Client: The target is a bacterial HTH arsR-type domain-containing protein: MEKIYIDTAKILKAISDPKRLKIVDMLSCREQCACKLQKAFAITQPTLSHDMKVLVESGLIIDRRDGKNIFYSLNPEALKEFHTIMGEIFKNKLHCVCDGHGSHEKKAAGQP

The starting antibody Fv, numbered sequentially along each chain, is: VH: QVQLQESGPGLVAPSQSLSITCTVSGFSLADFKVNWVRQPPGKGLEWLGMISLSGGAFYNSALKSRLSISKDNSKSQVFLKMNSLHTDDTARYYCARFLFYDIDYWGQGTTVTVSS VL: DIVLTQSPASLSASVGETVTITCRASGNVGDNLAWYQQKQGKSPQLLVYYANYLQDGVPSRFSGSGSGTQYSLKINSLQPDDFGSYYCQHDRNNVTTFGGGTKLEIK

A model of the two together, with the target as the first chain:
């Protein structure tokens, strides 16, 4: 349980910035080079490099080096995986994760 | 309860093909990736490939020409096929559930021996 | 592709000792590094994910650390049940890589 929240939070943090969210949107159309992204946001190379590092480490973005150039593309499988898990977290359920009450023990031992 | 179980041929002759089926329960193949990993006797783990939620497959580049991974979501089954077997392909073959960055559940594995 | 180099390849230690196993990556892995334990005759099991988080049910005597290209798994106060093989793992761009493994044997 803790792992799924830690993983999901890492992805949420990667896109919690408006610029990084816009980058993801721009990459949904096609692969883009770093130079084109830099121009689109009028930002420095170090600033873009940081943003892309965050996105690539989250798994949402795939990087590809071609000589001195770096190209970025969306990882649609990672996005689908993320959407699936977020859907489970937001889902209206019969049994909620917070149904436990403080220190009270569960008895239910021996149930298969 | 999440489970994965491999079923394979046991013994296969060199130059033939290997087919292994992974049957899963406790989760949907529409929602999770599944990896294939093998382990030769006394050796380490070698990643073979992964099939993603949408059915796209990704492969170990050194083995890609011999591998095919597919699945049938309605049967809860993932399939591994490896062509042109050599004795070096003798190993225990695992299927395993992948989520985001790593593997959270492994099958028990099935041993495949490639012998003339 | 990232290459993971584990050291040592094998290690003998006594119950009660503290051991450290290392994993060096050929490039920065951004803390996307997991550790697995494989007891003899069994399937691997996840121990540590995201470099230093323990999987549920893993005893606190296990700890992961590191950053960038160098990572470690530390086992304090070894128990008989800790002997087996340990593997590091990284995933990037839909490709998974394992380290070569470290076999931990009882002295």
């Amino acid at each position: 349980m803790e792992k799924i929240y830690i993983d999901t939070a890492k992805i949420l943090k990667a896109i919690s910035d408006p610029k990084r969210l816009k980058i993801v949107d721009m990459l949904s159309c096609r692969e883009q080079c770093a130079c084109k992204l830099q121009k689109a946001f009028a930002i420095t190379q170090p600033t873009l490099s940081h943003d892309m590092k965050v996105l690539v480490e989250s798994g949402l973005i795939i990087d590809r080096r071609d000589g001195k150039n770096i190209f970025y593309s969306l990882n649609p499988e990672a996005l689908k995986e993320f959407h699936t898990i977020m859907g489970e977290i937001f889902k209206n359920k019969l049994h909620c994760v917070c149904d436990g009450h403080g220190s009270h023990e569960k008895k239910a031992a021996g149930q298969p | 309860q999440v489970q994965l179980q491999e079923s394979g041929p046991g013994l296969v002759a060199p130059s033939q093909s290997l087919s292994i089926t992974c049957t899963v329960s406790g989760f949907s193949l529409a929602d999770f990736k599944v990896n294939w990993v093998r382990q030769p006797p006394g050796k380490g783990l070698e990643w073979l490939g992964m099939i993603s939620l949408s059915g796209g497959a990704f492969y170990n580049s050194a083995l890609k020409s011999r591998l095919s991974i597919s699945k049938d979501n309605s049967k809860s089954q993932v399939f591994l096929k490896m062509n042109s077997l050599h004795t070096d392909d003798t190993a225990r073959y695992y299927c395993a559930r992948f989520l985001f960055y790593d593997i959270d559940y492994w099958g028990q594995g099935t041993t495949v021996t490639v012998s003339s | 592709d990232i290459v993971l180099t584990q050291s040592p390849a094998s290690l003998s230690a006594s119950v009660g000792e503290t051991v450290t196993i290392t994993c060096r990556a050929s490039g920065n892995v951004g803390d996307n590094l997991a550790w697995y334990q494989q007891k003899q005759g069994k399937s691997p099991q996840l121990l540590v994910y995201y470099a230093n988080y323990l999987q549920d049910g893993v005893p606190s005597r296990f700890s992961g650390s590191g950053s960038g290209t160098q990572y470690s798994l530390k086992i304090n106060s070894l128990q008989p049940d800790d002997f087996g093989s340990y593997y590091c793992q990284h995933d990037r761009n839909n490709v998974t890589t394992f380290g070569g493994g470290t076999k931990l044997e009882i002295k």

Consultant: Every structure and outcome here is a computed prediction, plausible but unverified by measurement.

Client: Light-chain Y50, in CDR-L2, rests against target K10. If the binder carried Y50H, would binding get stronger?

Consultant: Yes, it is predicted to strengthen, and this mutant becomes the incumbent. H50 lies against target I6 and hydrogen-bonds to D7. A smaller polar ring probably suits that acidic neighbor.

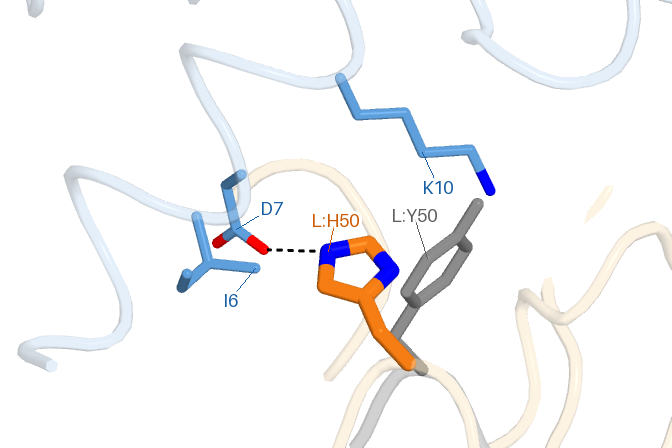
Light-chain Y50H beside target I6, D7 and K10, with the old side chain gray, the new one orange and the target's residues blue. These views use one predicted model apiece and draw its polar contacts as dashes; only those that persist from model to model count as bonds in the text.

Client: Light-chain framework Y49 touches target K3 and I6 and hydrogen-bonds to the M1 backbone. Does Y49F reduce the hold?

Consultant: No, the modelled hold is unaffected, so Y49 stays. Phenylalanine loses the bond but keeps the packing, suggesting the hydroxyl is dispensable.

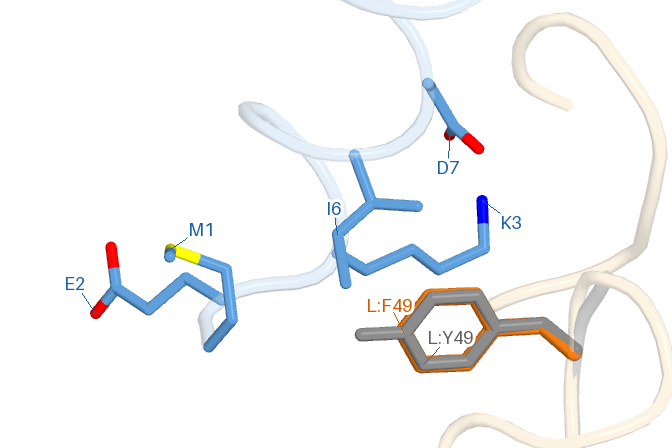
Light-chain Y49F near target M1, K3 and I6.

Client: Heavy-chain G26, in CDR-H1, has no lasting target contact. Would G26H hurt the grip?

Consultant: No, predicted binding holds steady. Histidine finds no stable partner either, and G26 remains.

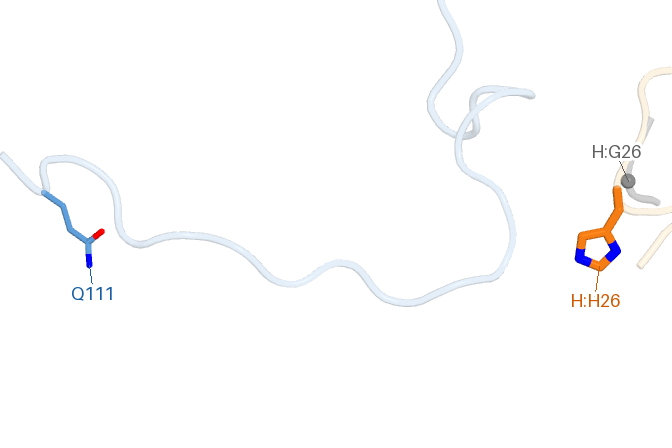
Heavy-chain G26H, shown with target Q111.

Client: Heavy-chain S52, in CDR-H2, touches and hydrogen-bonds to target E77. Would S52R bind better or worse than the incumbent?

Consultant: Worse, by prediction, so it is dropped. Arginine meets E77 without forming a salt bridge. Heavy-chain S54 loses a hydrogen bond to E77, and heavy-chain K33 and L53 stop packing against target E81. The bulk probably displaces its neighbors.

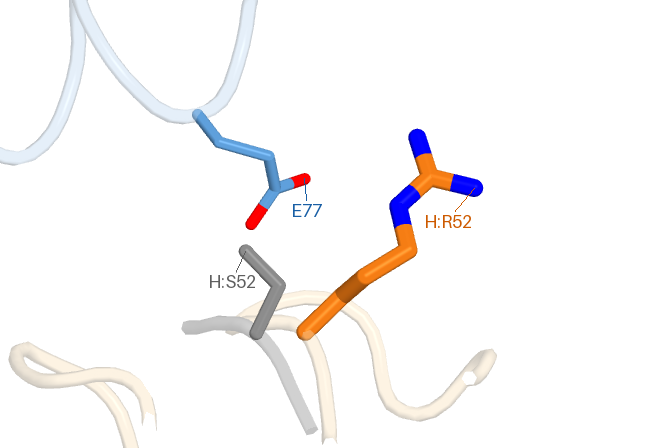
Heavy-chain S52R beside target E77.

Client: Light-chain Y53, in CDR-L2, leans on target I6. Would the binder bind better or worse after Y53N?

Consultant: Neither, it is expected to be similar, and Y53 stays. Asparagine only grazes I6, so this ring seems to contribute little.

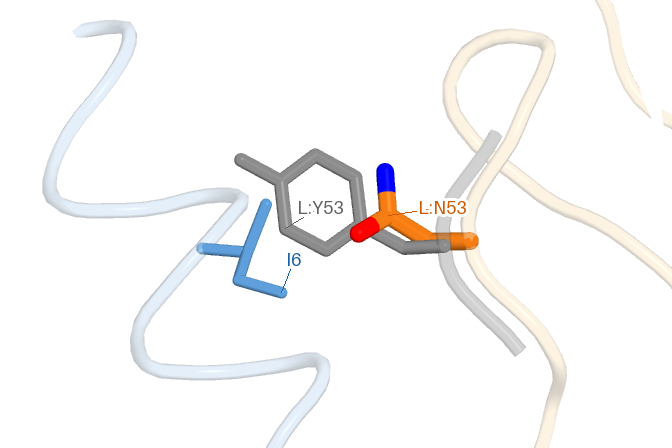
Light-chain Y53N beside target I6.

Client: Heavy-chain F100, in CDR-H3, nestles among target D7, I11, E81, F82 and I85, with a backbone hydrogen bond to E81. Is binding lost with F100P?

Consultant: Yes, predicted binding declines, and F100 is kept. Proline no longer reaches I11 or F82 and, lacking an amide hydrogen, loses the backbone bond. Heavy-chain L99 also comes away from I85. This largely hydrophobic pocket apparently needs filling.

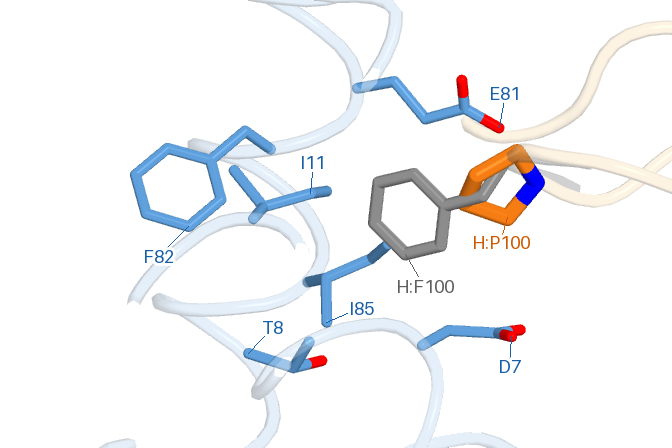
Heavy-chain F100P among target D7, I11, E81, F82 and I85.

Client: Heavy-chain F32, in CDR-H1, brushes target I85, while light-chain H50 contacts target I6 and D7. With heavy-chain F32Y + light-chain H50Y, would binding get stronger?

Consultant: No, it is predicted to weaken instead, and neither mutation is kept. Y32 has no lasting contact, and Y50 returns to target K10, giving up the D7 bond. Undoing the earlier gain could explain this, but the share due to F32Y is unknown.

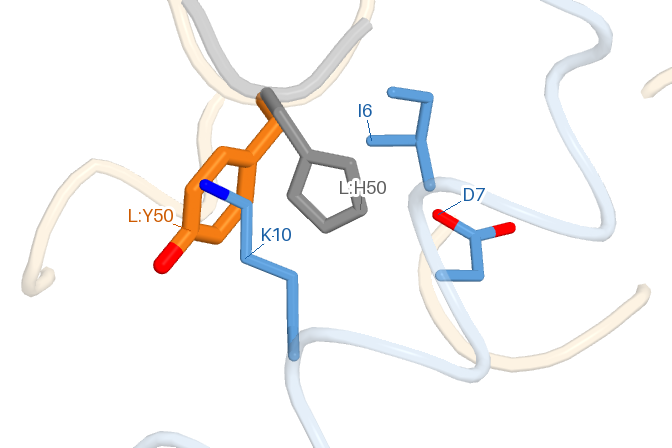
Light-chain H50Y near target I6, D7 and K10.

Client: Heavy-chain L53, in CDR-H2, sits against target K80 and E81. Does L53F reduce the hold?

Consultant: Yes, the computed hold is reduced, so the incumbent stands. Phenylalanine adds contact with target E77, but heavy-chain K33 stops packing against E81. A large ring may crowd this charged stretch of helix.

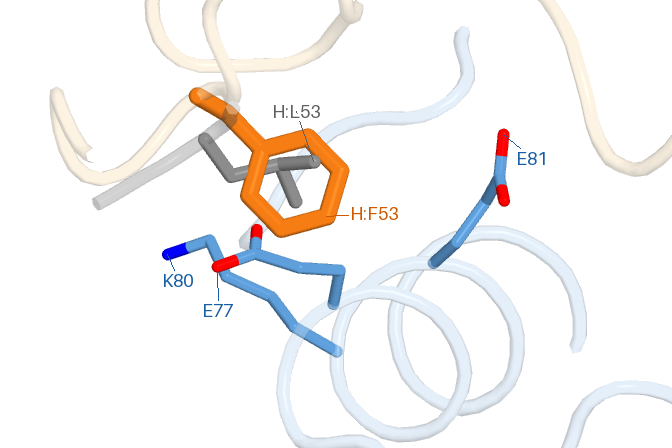
Heavy-chain L53F beside target E77, K80 and E81.

Client: Heavy-chain Y101, in CDR-H3, lies against target D7, K10 and S58 and hydrogen-bonds to the S58 backbone. Would Y101N hurt the grip?

Consultant: Yes, it is predicted to weaken binding, and Y101 stays. Asparagine gives up those contacts and merely skims target E57. It probably lacks the reach and broad face needed to span two helices.

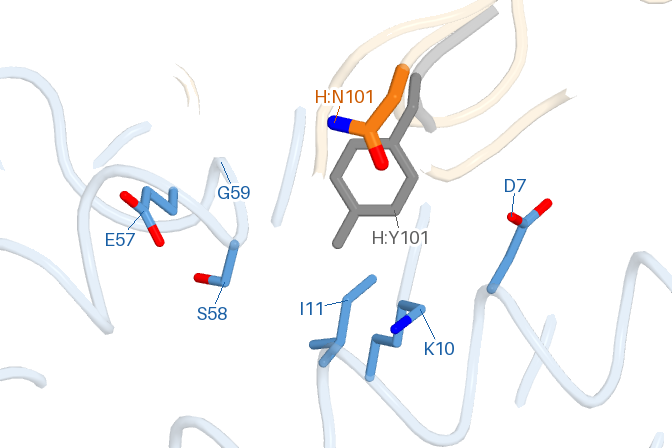
Heavy-chain Y101N near target D7, K10, E57 and S58.

Client: Back at heavy-chain S52, with its hydrogen bond to target E77, would S52G bind better or worse than the incumbent?

Consultant: Better in the prediction, making this the new incumbent. Glycine hardly contacts E77, so direct contacts don't explain the gain. Extra room or backbone freedom may help the loop settle.

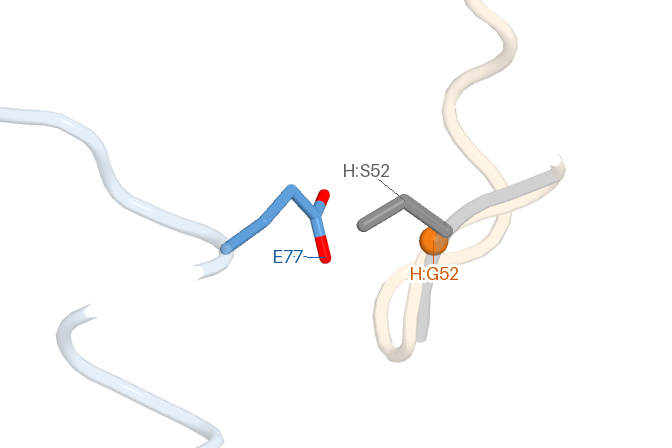
Heavy-chain S52G beside target E77.

Client: Heavy-chain G52 now just brushes target E77. Would the binder bind better or worse after G52K?

Consultant: Worse, the prediction says, so G52 stays. Like arginine, lysine presses against E77 without a salt bridge. Small size seems to matter more here than opposite charge.

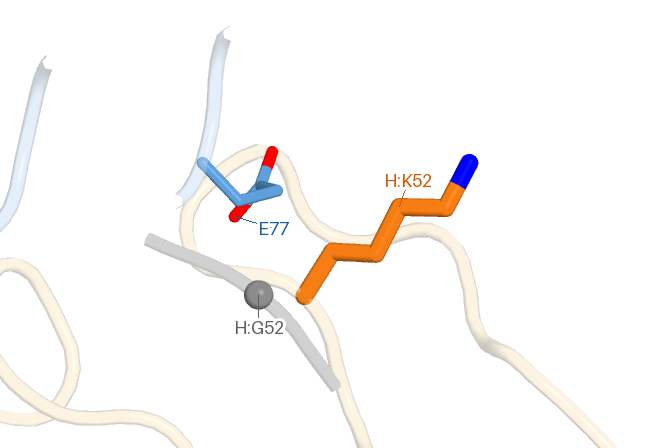
Heavy-chain G52K beside target E77.

Client: Heavy-chain S54, in CDR-H2, hydrogen-bonds to target E77. Is binding lost with S54L?

Consultant: No, it is expected to be preserved, though without a gain S54 remains. Leucine touches target P76, E77 and K80 and bonds to E77 through its backbone. The new packing may offset the missing hydroxyl.

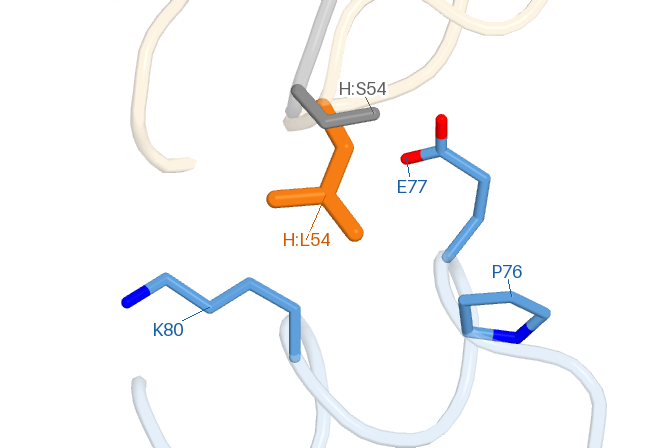
Heavy-chain S54L near target P76, E77 and K80.

Client: Heavy-chain Y101 still spans target D7, K10 and S58. If the binder carried Y101E, would binding get stronger?

Consultant: No, modelled binding weakens instead, and the mutant is set aside. Glutamate forms a salt bridge with K10 but loses the ring's packing and the S58 bond. As with asparagine, a polar group seems a poor substitute for tyrosine.

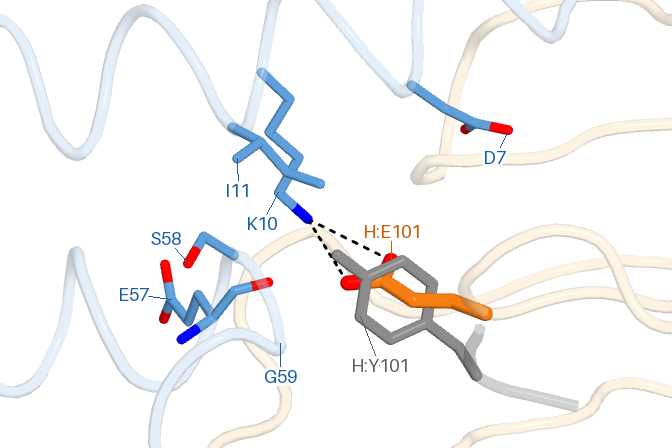
Heavy-chain Y101E near target D7, K10, E57 and S58.

Client: Heavy-chain K33, in CDR-H1, packs and forms a salt bridge with target E81. Heavy-chain L53 touches target K80 and E81, its backbone bonding to E77. Does K33R + L53G reduce the hold?

Consultant: No, the predicted hold becomes firmer, and the pair joins the incumbent. R33 keeps the salt bridge, adds a backbone-mediated hydrogen bond with E81 and also lies against target E77 and A78. G53 retains only the E77 bond. Nearby, heavy-chain D31 gains a hydrogen bond to target T84, and heavy-chain F32 settles against T84 and I85. Glycine may make room for arginine, but neither mutation appears alone, so the credit can't be divided.

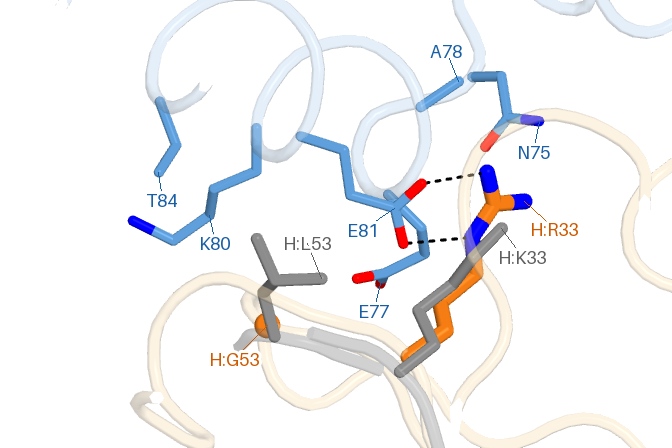
Heavy-chain K33R + L53G near target E77, A78, K80, E81 and T84.

Client: Light-chain H50 touches target I6 and hydrogen-bonds to D7. Would H50N hurt the grip?

Consultant: No, binding should hold steady by prediction, and H50 stays. Asparagine leaves I6 but keeps the D7 bond, while light-chain D31 replaces light-chain G30 as a partner for target K10. Bonding to D7 may be what sets both histidine and asparagine apart from tyrosine.

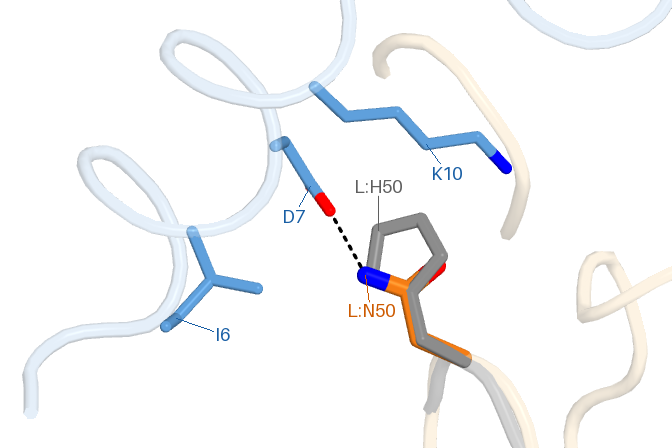
Light-chain H50N near target I6, D7 and K10.

Client: Light-chain R92, in CDR-L3, forms a salt bridge with target D63. Would R92H bind better or worse than the incumbent?

Consultant: Neither, the predictions are about the same, so R92 remains. Histidine hydrogen-bonds to D63, suggesting that a polar partner suffices without a full charge.

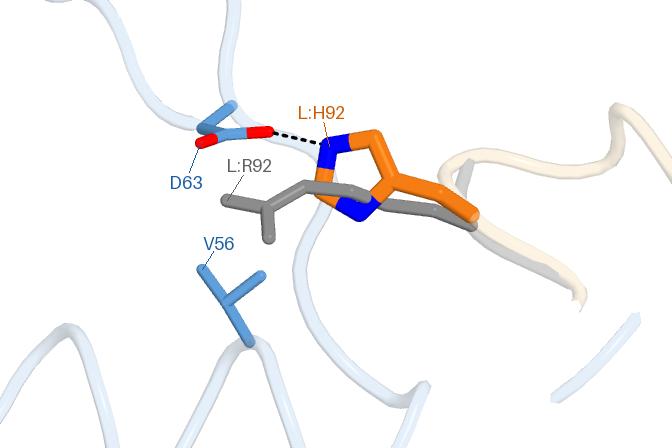
Light-chain R92H near target V56 and D63.

Client: Light-chain N28, in CDR-L1, only grazes target E57. Would the binder bind better or worse after N28H?

Consultant: Neither, predicted binding is similar, and N28 stays. Histidine makes no lasting contact, so there seems little at stake on this rim.

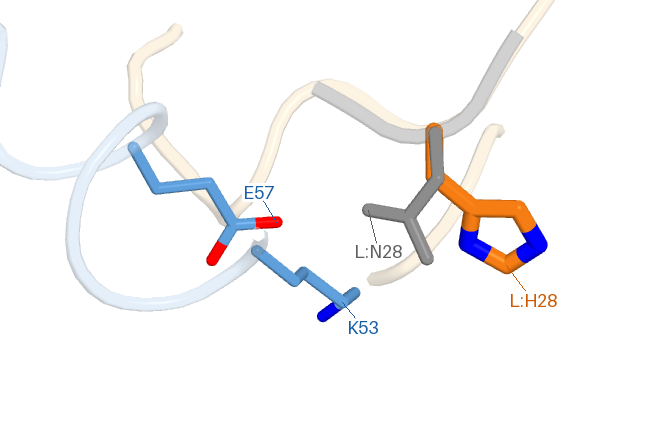
Light-chain N28H near target K53 and E57.

Client: Which design is best overall?

Consultant: The one carrying light-chain Y50H and heavy-chain K33R + S52G + L53G. It is predicted to bind far better than the start, with a confidently modelled interface: VH: QVQLQESGPGLVAPSQSLSITCTVSGFSLADFRVNWVRQPPGKGLEWLGMIGGSGGAFYNSALKSRLSISKDNSKSQVFLKMNSLHTDDTARYYCARFLFYDIDYWGQGTTVTVSS VL: DIVLTQSPASLSASVGETVTITCRASGNVGDNLAWYQQKQGKSPQLLVYHANYLQDGVPSRFSGSGSGTQYSLKINSLQPDDFGSYYCQHDRNNVTTFGGGTKLEIK

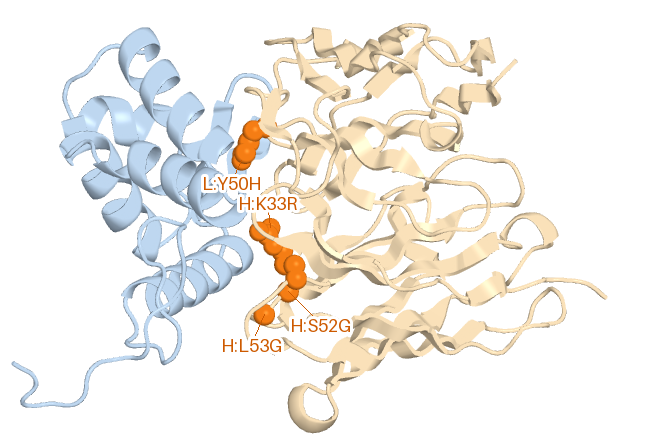
The whole final complex, with the target pale blue, the binder pale orange and side chains that differ from the start as orange spheres.

Client: What does this target want from a binder?

Consultant: The predictions favor an aromatic CDR-H3 core: heavy-chain F100 against target I11, F82 and I85, and heavy-chain Y101 across target D7, K10 and S58. Around target E77 and E81, they favor glycine at heavy-chain 52, and arginine at heavy-chain 33 paired with glycine at 53. At light-chain 50, they favor a compact hydrogen-bonding partner for target D7, either histidine or asparagine. Heavy-chain 26 and 54 and light-chain 28, 49, 53 and 92 tolerate the mutations tried, without gain.

They argue against long basic side chains at heavy-chain 52, phenylalanine at heavy-chain 53, tyrosine at light-chain 50, and giving up either CDR-H3 ring, even for a salt bridge.